# Nanobody design against a DUF2283 domain-containing protein

The target is a DUF2283 domain-containing protein from the FCB group.

Target sequence: MKVTYDQQTDTLSVILRNDVAVVDSDEEKQGVVLDYGEDGHLVSIEVLEASSWVTDATHVDFERTGQ

Starting nanobody, numbered sequentially along the chain: QVQLVESGGGLVQAGGSLRLSCAASGRTSSLRAMGWFRQAPGKEREIVGAINLAIGQTYYADSVRGRVTISRDYAQNTVYLQMNSLKPEDTAVYYCAAISRGGRQRYSNPDDYDYWGQGTQVTVSS

Co-folded model of the target and the binder:
């Protein structure tokens, strides 16, 4: 799983499937874009205007919980 | 408002290579994806390939898969189409197109593209 922040577009992306083509995109909820592959499954999630919602878009804490 | 300008078209022999460029200007931060389409005489405009501008992943039509590569120069707002192993049936006008943010878009559907270039002729001789 890859997380990117593009400062020029202010977009945070969570890429669930690397090296899978995106063929369809849907902004069903304002500010969140779902990107789909040919199989209809999710490739990535984009959060638009991320600096408005994320405390620090350049820092990620990953924690495994419930273990 | 976004403006797209294609360049790099021309005459090439079968088996040759050609690189097309599409320079985007204006409010380019609003773009979600860019694509290359082509239209041969008497045929409908068809997808060649597209690139998602958020994550950089590319999609290619089956008819050109393995022979073309889409890349971008992020700093210059330019998208390229590298075409190799060209065939006479690749002869067409090639168009650059772009999708704005908002709603749902299928990258292979020309009706979902909001901005179009003027096109550049590619002619592949036998």
């Amino acid at each position: 799983m890859k997380v990117t922040y593009d400062q020029q577009t202010d977009t945070l992306s969570v890429i669930l499937r690397n090296d899978v083509a995106v063929v369809d995109s849907d902004e069903e909820k304002q500010g969140v874009v779902l990107d789909y592959g040919e199989d209809g499954h999710l490739v990535s999630i984009e959060v638009l205007e991320a600096s408005s919602w994320v405390t620090d878009a350049t820092h990620v804490d990953f924690e495994r919980t419930g273990q | 408002q976004v403006q797209l300008v294609e360049s790099g078209g021309g005459l090439v022999q079968a088996g040759g290579s050609l690189r097309l460029s599409c320079a985007a200007s204006g409010r380019t931060s609003s773009l979600r994806a860019m694509g290359w389409f082509r239209q041969a005489p008497g045929k409908e405009r068809e997808i060649v390939g597209a690139i998602n501008l958020a994550i950089g992943q590319t999609y290619y039509a089956d008819s050109v898969r393995g022979r073309v590569t889409i890349s971008r120069d992020y700093a210059q707002n330019t998208v390229y189409l590298q075409m190799n192993s060209l065939k006479p049936e690749d002869t067409a006008v090639y168009y650059c197109a772009a999708i704005s943010r908002g709603g749902r878009q299928r990258y292979s559907n020309p009706d979902d593209y909001d901005y179009w270039g003027q096109g550049t002729q590619v002619t592949v001789s036998s």

All structures and binding outcomes here are computed predictions, with no assay behind them.

## 1. N52->D

N52->D in CDR2 is predicted to impair binding severely. The parent's N52 rests against target V22, while the mutant has no reliable pose. A negative charge is probably unwelcome beside this valine and the nearby target acids D35 and E46.

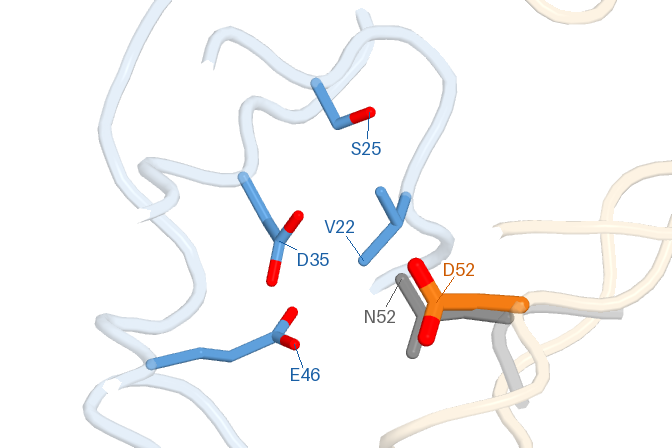
N52->D near target V22, S25, D35 and E46, with the old side chain gray, the new one orange and target residues blue. These views use one predicted model apiece and draw its polar contacts as dashes; a bond that most other predictions lack is treated as absent in the text.

## 2. Y107->E

With Y107->E in CDR3, predicted affinity is far lower. Y107 lies along target V22 to S25, pairs backbones with V23 and hydrogen-bonds to S25. The mutant cannot be placed with confidence, plausibly because glutamate cannot cover this strand as a broad ring does.

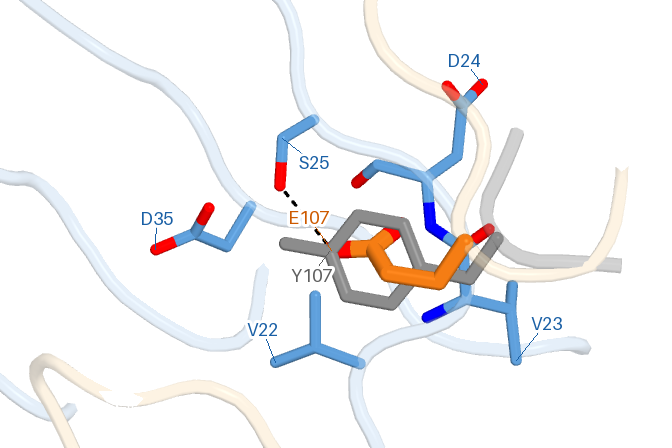
Y107->E with target V22 to S25 and D35.

## 3. R104->H

R104->H in CDR3 leaves predicted affinity about the same. Histidine keeps the contact with target D26 but loses the salt bridge to D24, which therefore seems dispensable. The parent sequence stays.

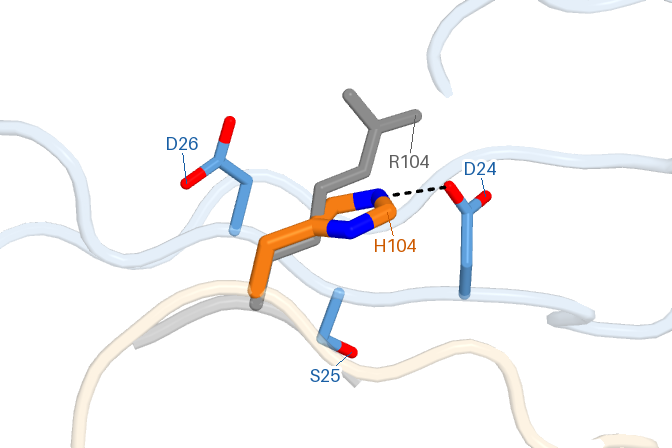
R104->H beside target D24, S25 and D26.

## 4. Y59->N

Y59->N in CDR2 is predicted to impair binding. Tyrosine packs against target V23, whereas asparagine touches A21 instead. The shorter side chain likely leaves the hydrophobic valine less well covered.

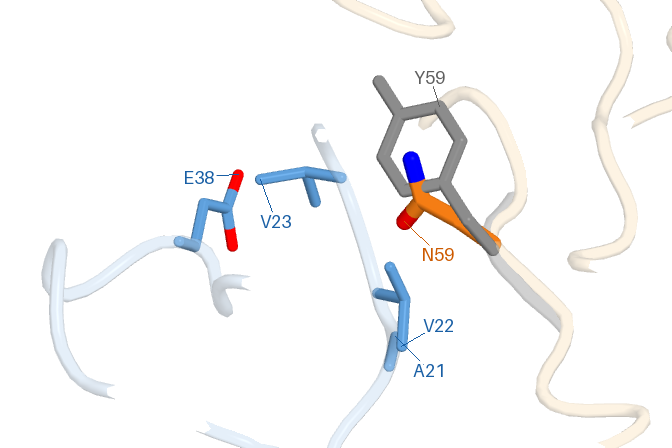
Y59->N with target A21, V22, V23 and E38.

## 5. Q57->E

Predicted affinity is lower for Q57->E in CDR2. Q57 hydrogen-bonds to the backbone of target V20, but glutamate finds no stable partner, perhaps because its charge suits this loop poorly.

The pose also shifts. Binder R32 trades its salt bridge with target E27 for bridges to D35 and E46, while binder N52 and A54 lose their packing on V22 and E46, respectively.

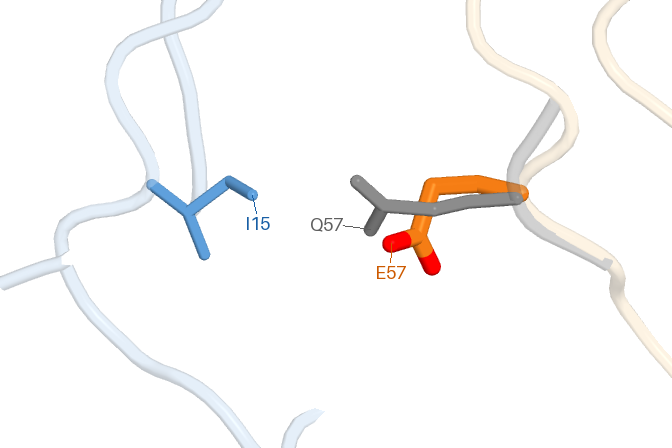
Q57->E and target I15, with the old binder overlaid on the new pose.

## 6. Y59->I

The Y59->I mutant has lower predicted affinity. Like asparagine, isoleucine contacts target A21 in place of V23. Binder N52 and I55 also lose target V22, and new polar contacts, including binder R106 with target E38, do not compensate. Hydrophobicity alone seems insufficient at 59 without the ring's reach.

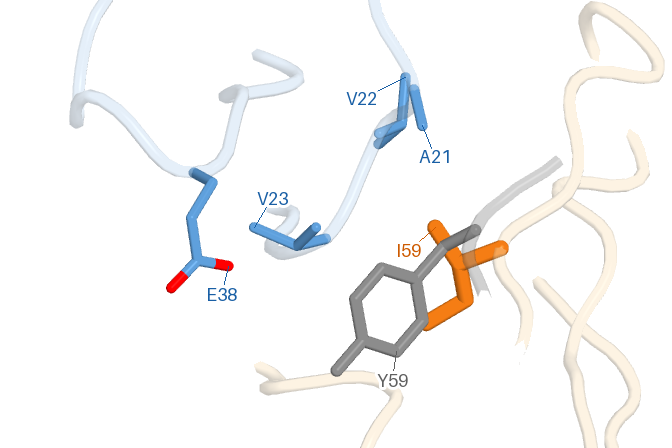
Y59->I with target A21, V22, V23 and E38.

## 7. R32->K

R32->K in CDR1 is predicted to impair binding greatly. R32 packs against target S25 and V33 and forms a salt bridge with E27, while the lysine mutant yields no dependable pose. Keeping the positive charge is evidently not enough, so shape or hydrogen-bond geometry may matter more.

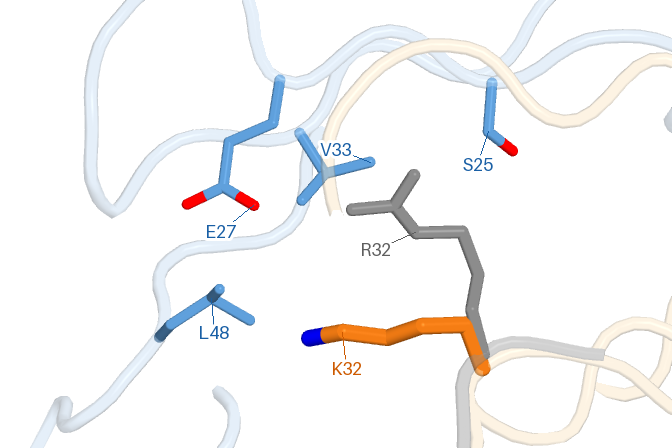
R32->K overlaid on the parent's pose, with target S25, E27, V33 and L48.

## 8. Q57->R

Q57->R makes predicted affinity much lower. In place of a complex with glutamine bonded to the target V20 backbone, there is no convincing pose. Both charges fare poorly at 57, suggesting that this spot prefers a neutral residue.

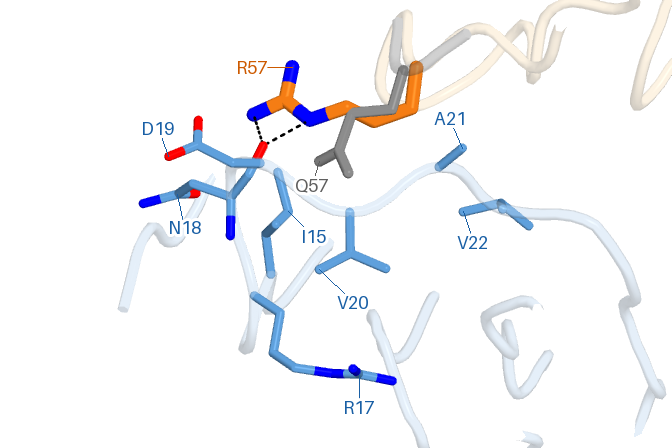
Q57->R with target I15 and R17 to V22.

## 9. R32->S

R32->S is predicted to impair binding. Arginine's contacts with target S25, E27 and V33 disappear, and serine makes no lasting ones, probably because it is too short.

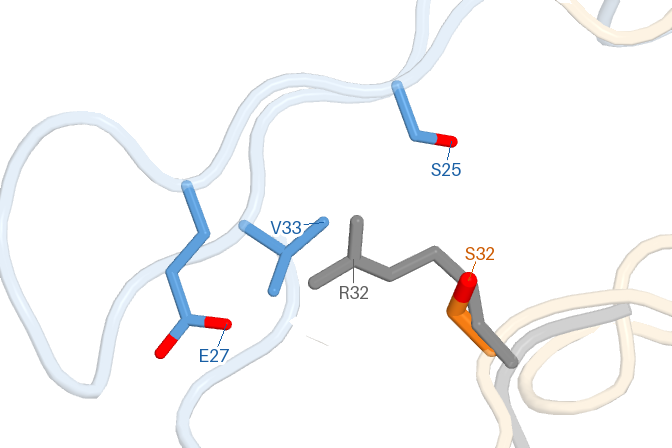
R32->S with target S25, E27 and V33.

## 10. Q105->K

Q105->K in CDR3 is predicted to improve binding, and the mutant becomes the parent sequence. Both residues make the same backbone hydrogen bond with target S25, so the local contact does not explain the gain.

Elsewhere, binder R101 gains salt bridges to target E27 and E49, while binder R32 lets go of E27 and V33. This rearrangement may help, as may extra positive charge near an acidic surface.

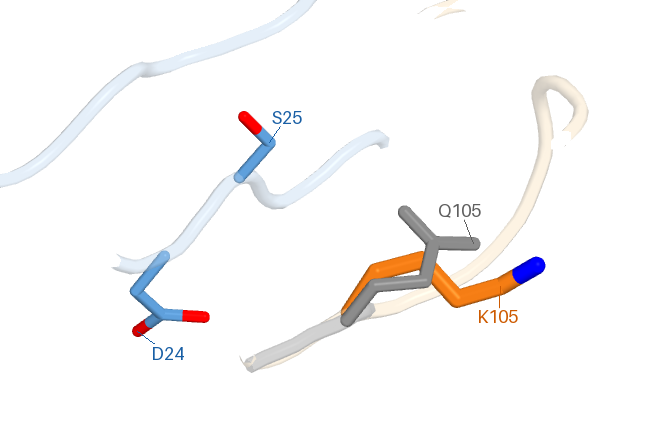
Q105->K beside target D24 and S25.

## 11. R32->Q

Predicted affinity is higher with R32->Q, which is carried forward. In the current parent, R32 only packs against target L48. Glutamine instead rests on S25 and hydrogen-bonds to E46, while binder R101 exchanges a salt bridge with E27 for one with E46.

Glutamine seems to offer the reach that serine lacks and a polar tip that fits better than lysine's, although those changes were made in an earlier parent.

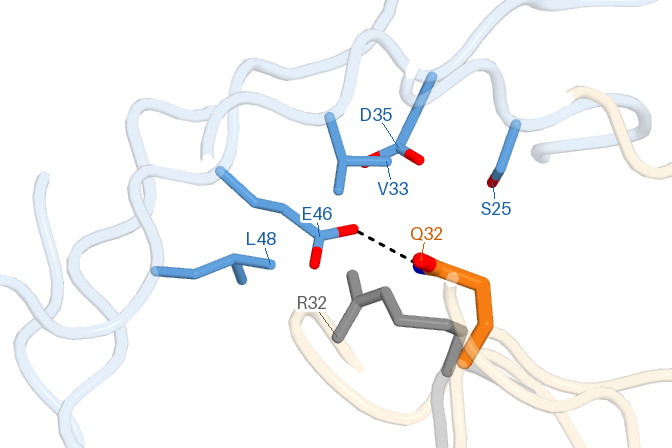
R32->Q with target S25, V33, D35, E46 and L48.

## 12. R104->S

R104->S has essentially no effect on predicted binding and is not kept. Arginine packs on target D24 and D26 and forms a salt bridge with D24, whereas serine only grazes S25 and D26. Binder R106 takes over the bridge, which may cushion the loss. As with histidine, position 104 appears tolerant.

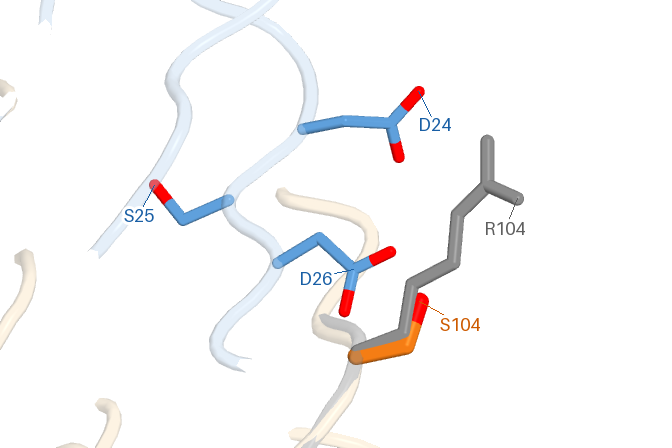
R104->S beside target D24, S25 and D26.

## 13. R106->A

Predicted affinity holds about level with R106->A in CDR3, so the parent stands. Either residue only brushes target V23 and D24, leaving little to lose. Binder R104 picks up a salt bridge to target D26, with no evident net benefit.

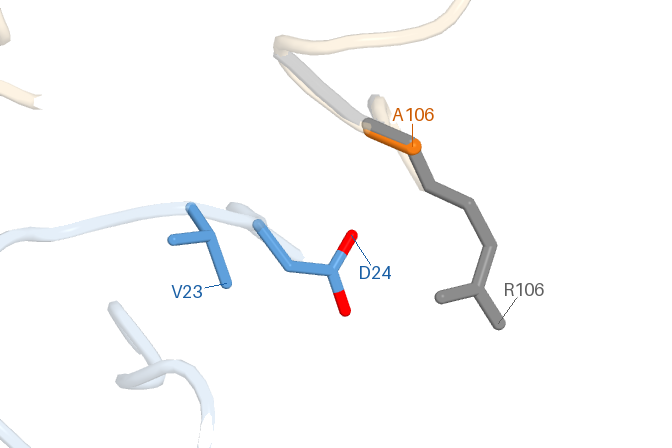
R106->A near target V23 and D24.

## 14. S29->D and N52->H

Together, S29->D in CDR1 and N52->H are predicted to impair binding. S29 has a marginal contact with target T9, which aspartate loses. H52 retains asparagine's contacts with target V22 and E46 and adds packing and a hydrogen bond with D35.

However, binder A54 loses target E46, and framework Y74 loses its hydrogen bond to target D6 and its packing on Q8. The bulkier histidine may displace this side of the binder, or D29 may be repelled by the acidic target; their effects cannot be separated.

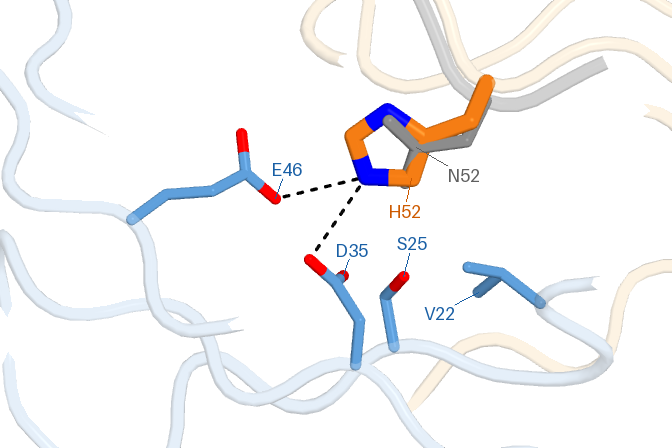
N52->H with target V22, S25, D35 and E46.

## 15. Y107->R

The Y107->R mutant has far lower predicted affinity. Arginine preserves the packing on target V22 and V23 and the hydrogen bonds to V23 and S25, but no longer packs on D24 or S25. Binder Q32 also loses target S25 and E46, and binder N52 loses V22. The flat ring may help seat neighboring loops in a way a flexible chain cannot.

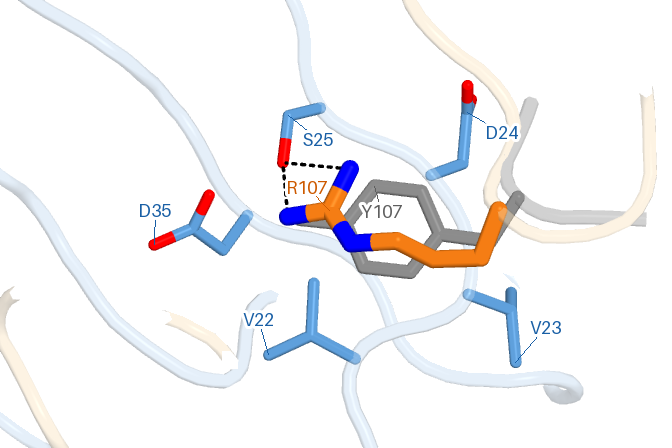
Y107->R with target V22 to S25 and D35.

## 16. Q57->V and R101->Y

Combining Q57->V with R101->Y in CDR3 is predicted to improve binding, and both changes enter the parent sequence. Q57 hydrogen-bonds to the backbone at target R17 and V20 and touches N18; valine instead packs on the nonpolar run V20, A21 and V22.

Y101 replaces arginine's salt bridge to target E46 with a hydrogen bond, keeps L48 and adds packing on V33 and E46. Binder Q32 now hydrogen-bonds to target S25 rather than E46. Better hydrophobic coverage is a plausible explanation, but neither change is tested alone.

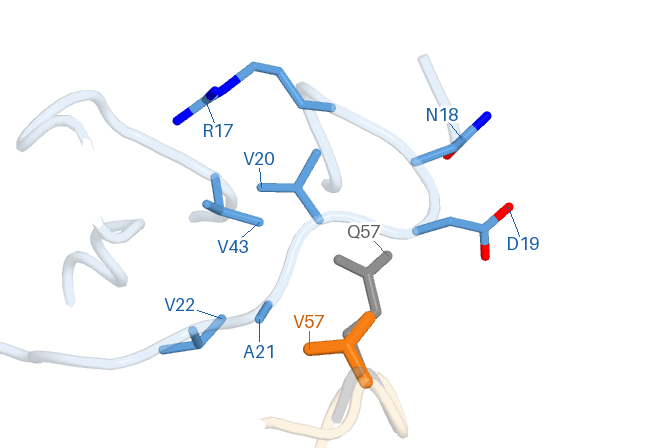
Q57->V with target R17 to V22 and V43.

## 17. T58->L and Y107->L

Predicted affinity is much lower when T58->L in CDR2 accompanies Y107->L. T58 hardly reaches target A21, while L58 packs and pairs backbones with V22, which binder V57 loses. L107 keeps tyrosine's contacts with target V22 and V23.

The contacts alone do not account for so large a drop. Losing the ring would fit the other mutants at 107, but L58 may contribute too.

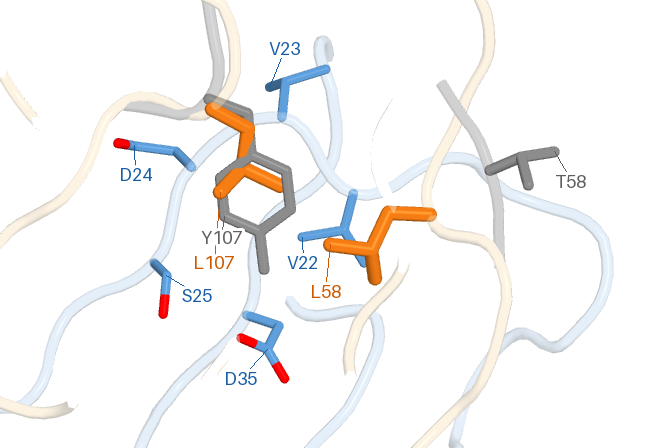
Y107->L and T58->L with target V22 to S25 and D35.

## 18. A54->S

A54->S in CDR2 is predicted to impair binding. Serine keeps alanine's packing on target E46 and adds a hydrogen bond to it, while binder Y74 gains contact with target D6. These contacts do not explain the loss; possibly burying a hydroxyl costs more than the bond returns.

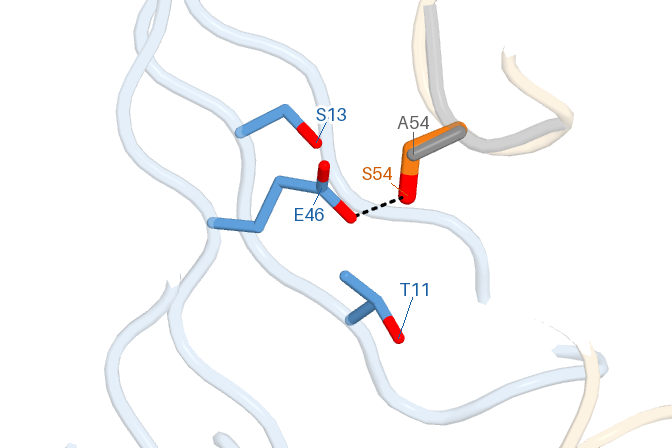
A54->S with target T11, S13 and E46.

## The final design

The best design is mutant 16, carrying R32->Q, Q57->V, R101->Y and Q105->K. Its modelled interface is confident, and its predicted affinity is far higher than that of the starting nanobody.

Final sequence: QVQLVESGGGLVQAGGSLRLSCAASGRTSSLQAMGWFRQAPGKEREIVGAINLAIGVTYYADSVRGRVTISRDYAQNTVYLQMNSLKPEDTAVYYCAAISYGGRKRYSNPDDYDYWGQGTQVTVSS

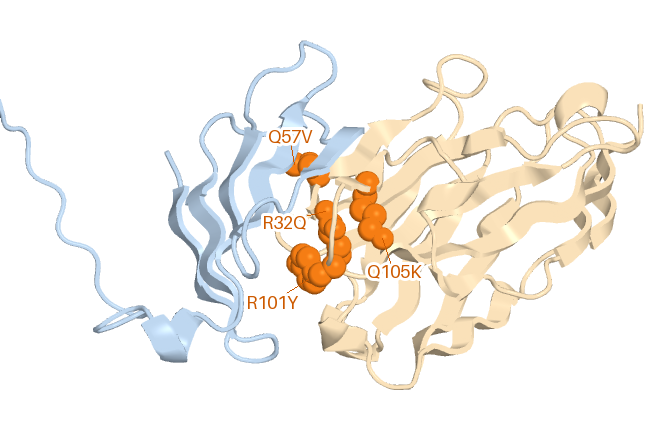
The final complex, with the target pale blue, the binder pale orange and side chains that differ from the start as orange spheres.

## What this target wants

The predictions favor a CDR3 that follows the target from V23 to E27, with backbone hydrogen bonds from binder G102, G103, K105 and Y107. Tyrosine is preferred at binder 107, over target V22 and V23, and at 59, against V23. Lysine is favored over glutamine at 105, while 104 and 106 each tolerate small side chains.

Hydrophobic contact appears valuable despite the target's many acids. Binder V57 on target V20 to V22 and binder Y101 on V33 and L48 are favored as a pair, alongside binder I55 on target I15. Neutral amides suit binder 32 and 52, facing target S25 and E46, and alanine suits 54. Framework Y74, untested here, holds target D6 and Q8.

The predictions argue against an acid at 52, either charge at 57, lysine or serine at 32, serine at 54, and loss of the ring at 59 or 107. An added hydrogen bond or salt bridge does not by itself raise predicted affinity.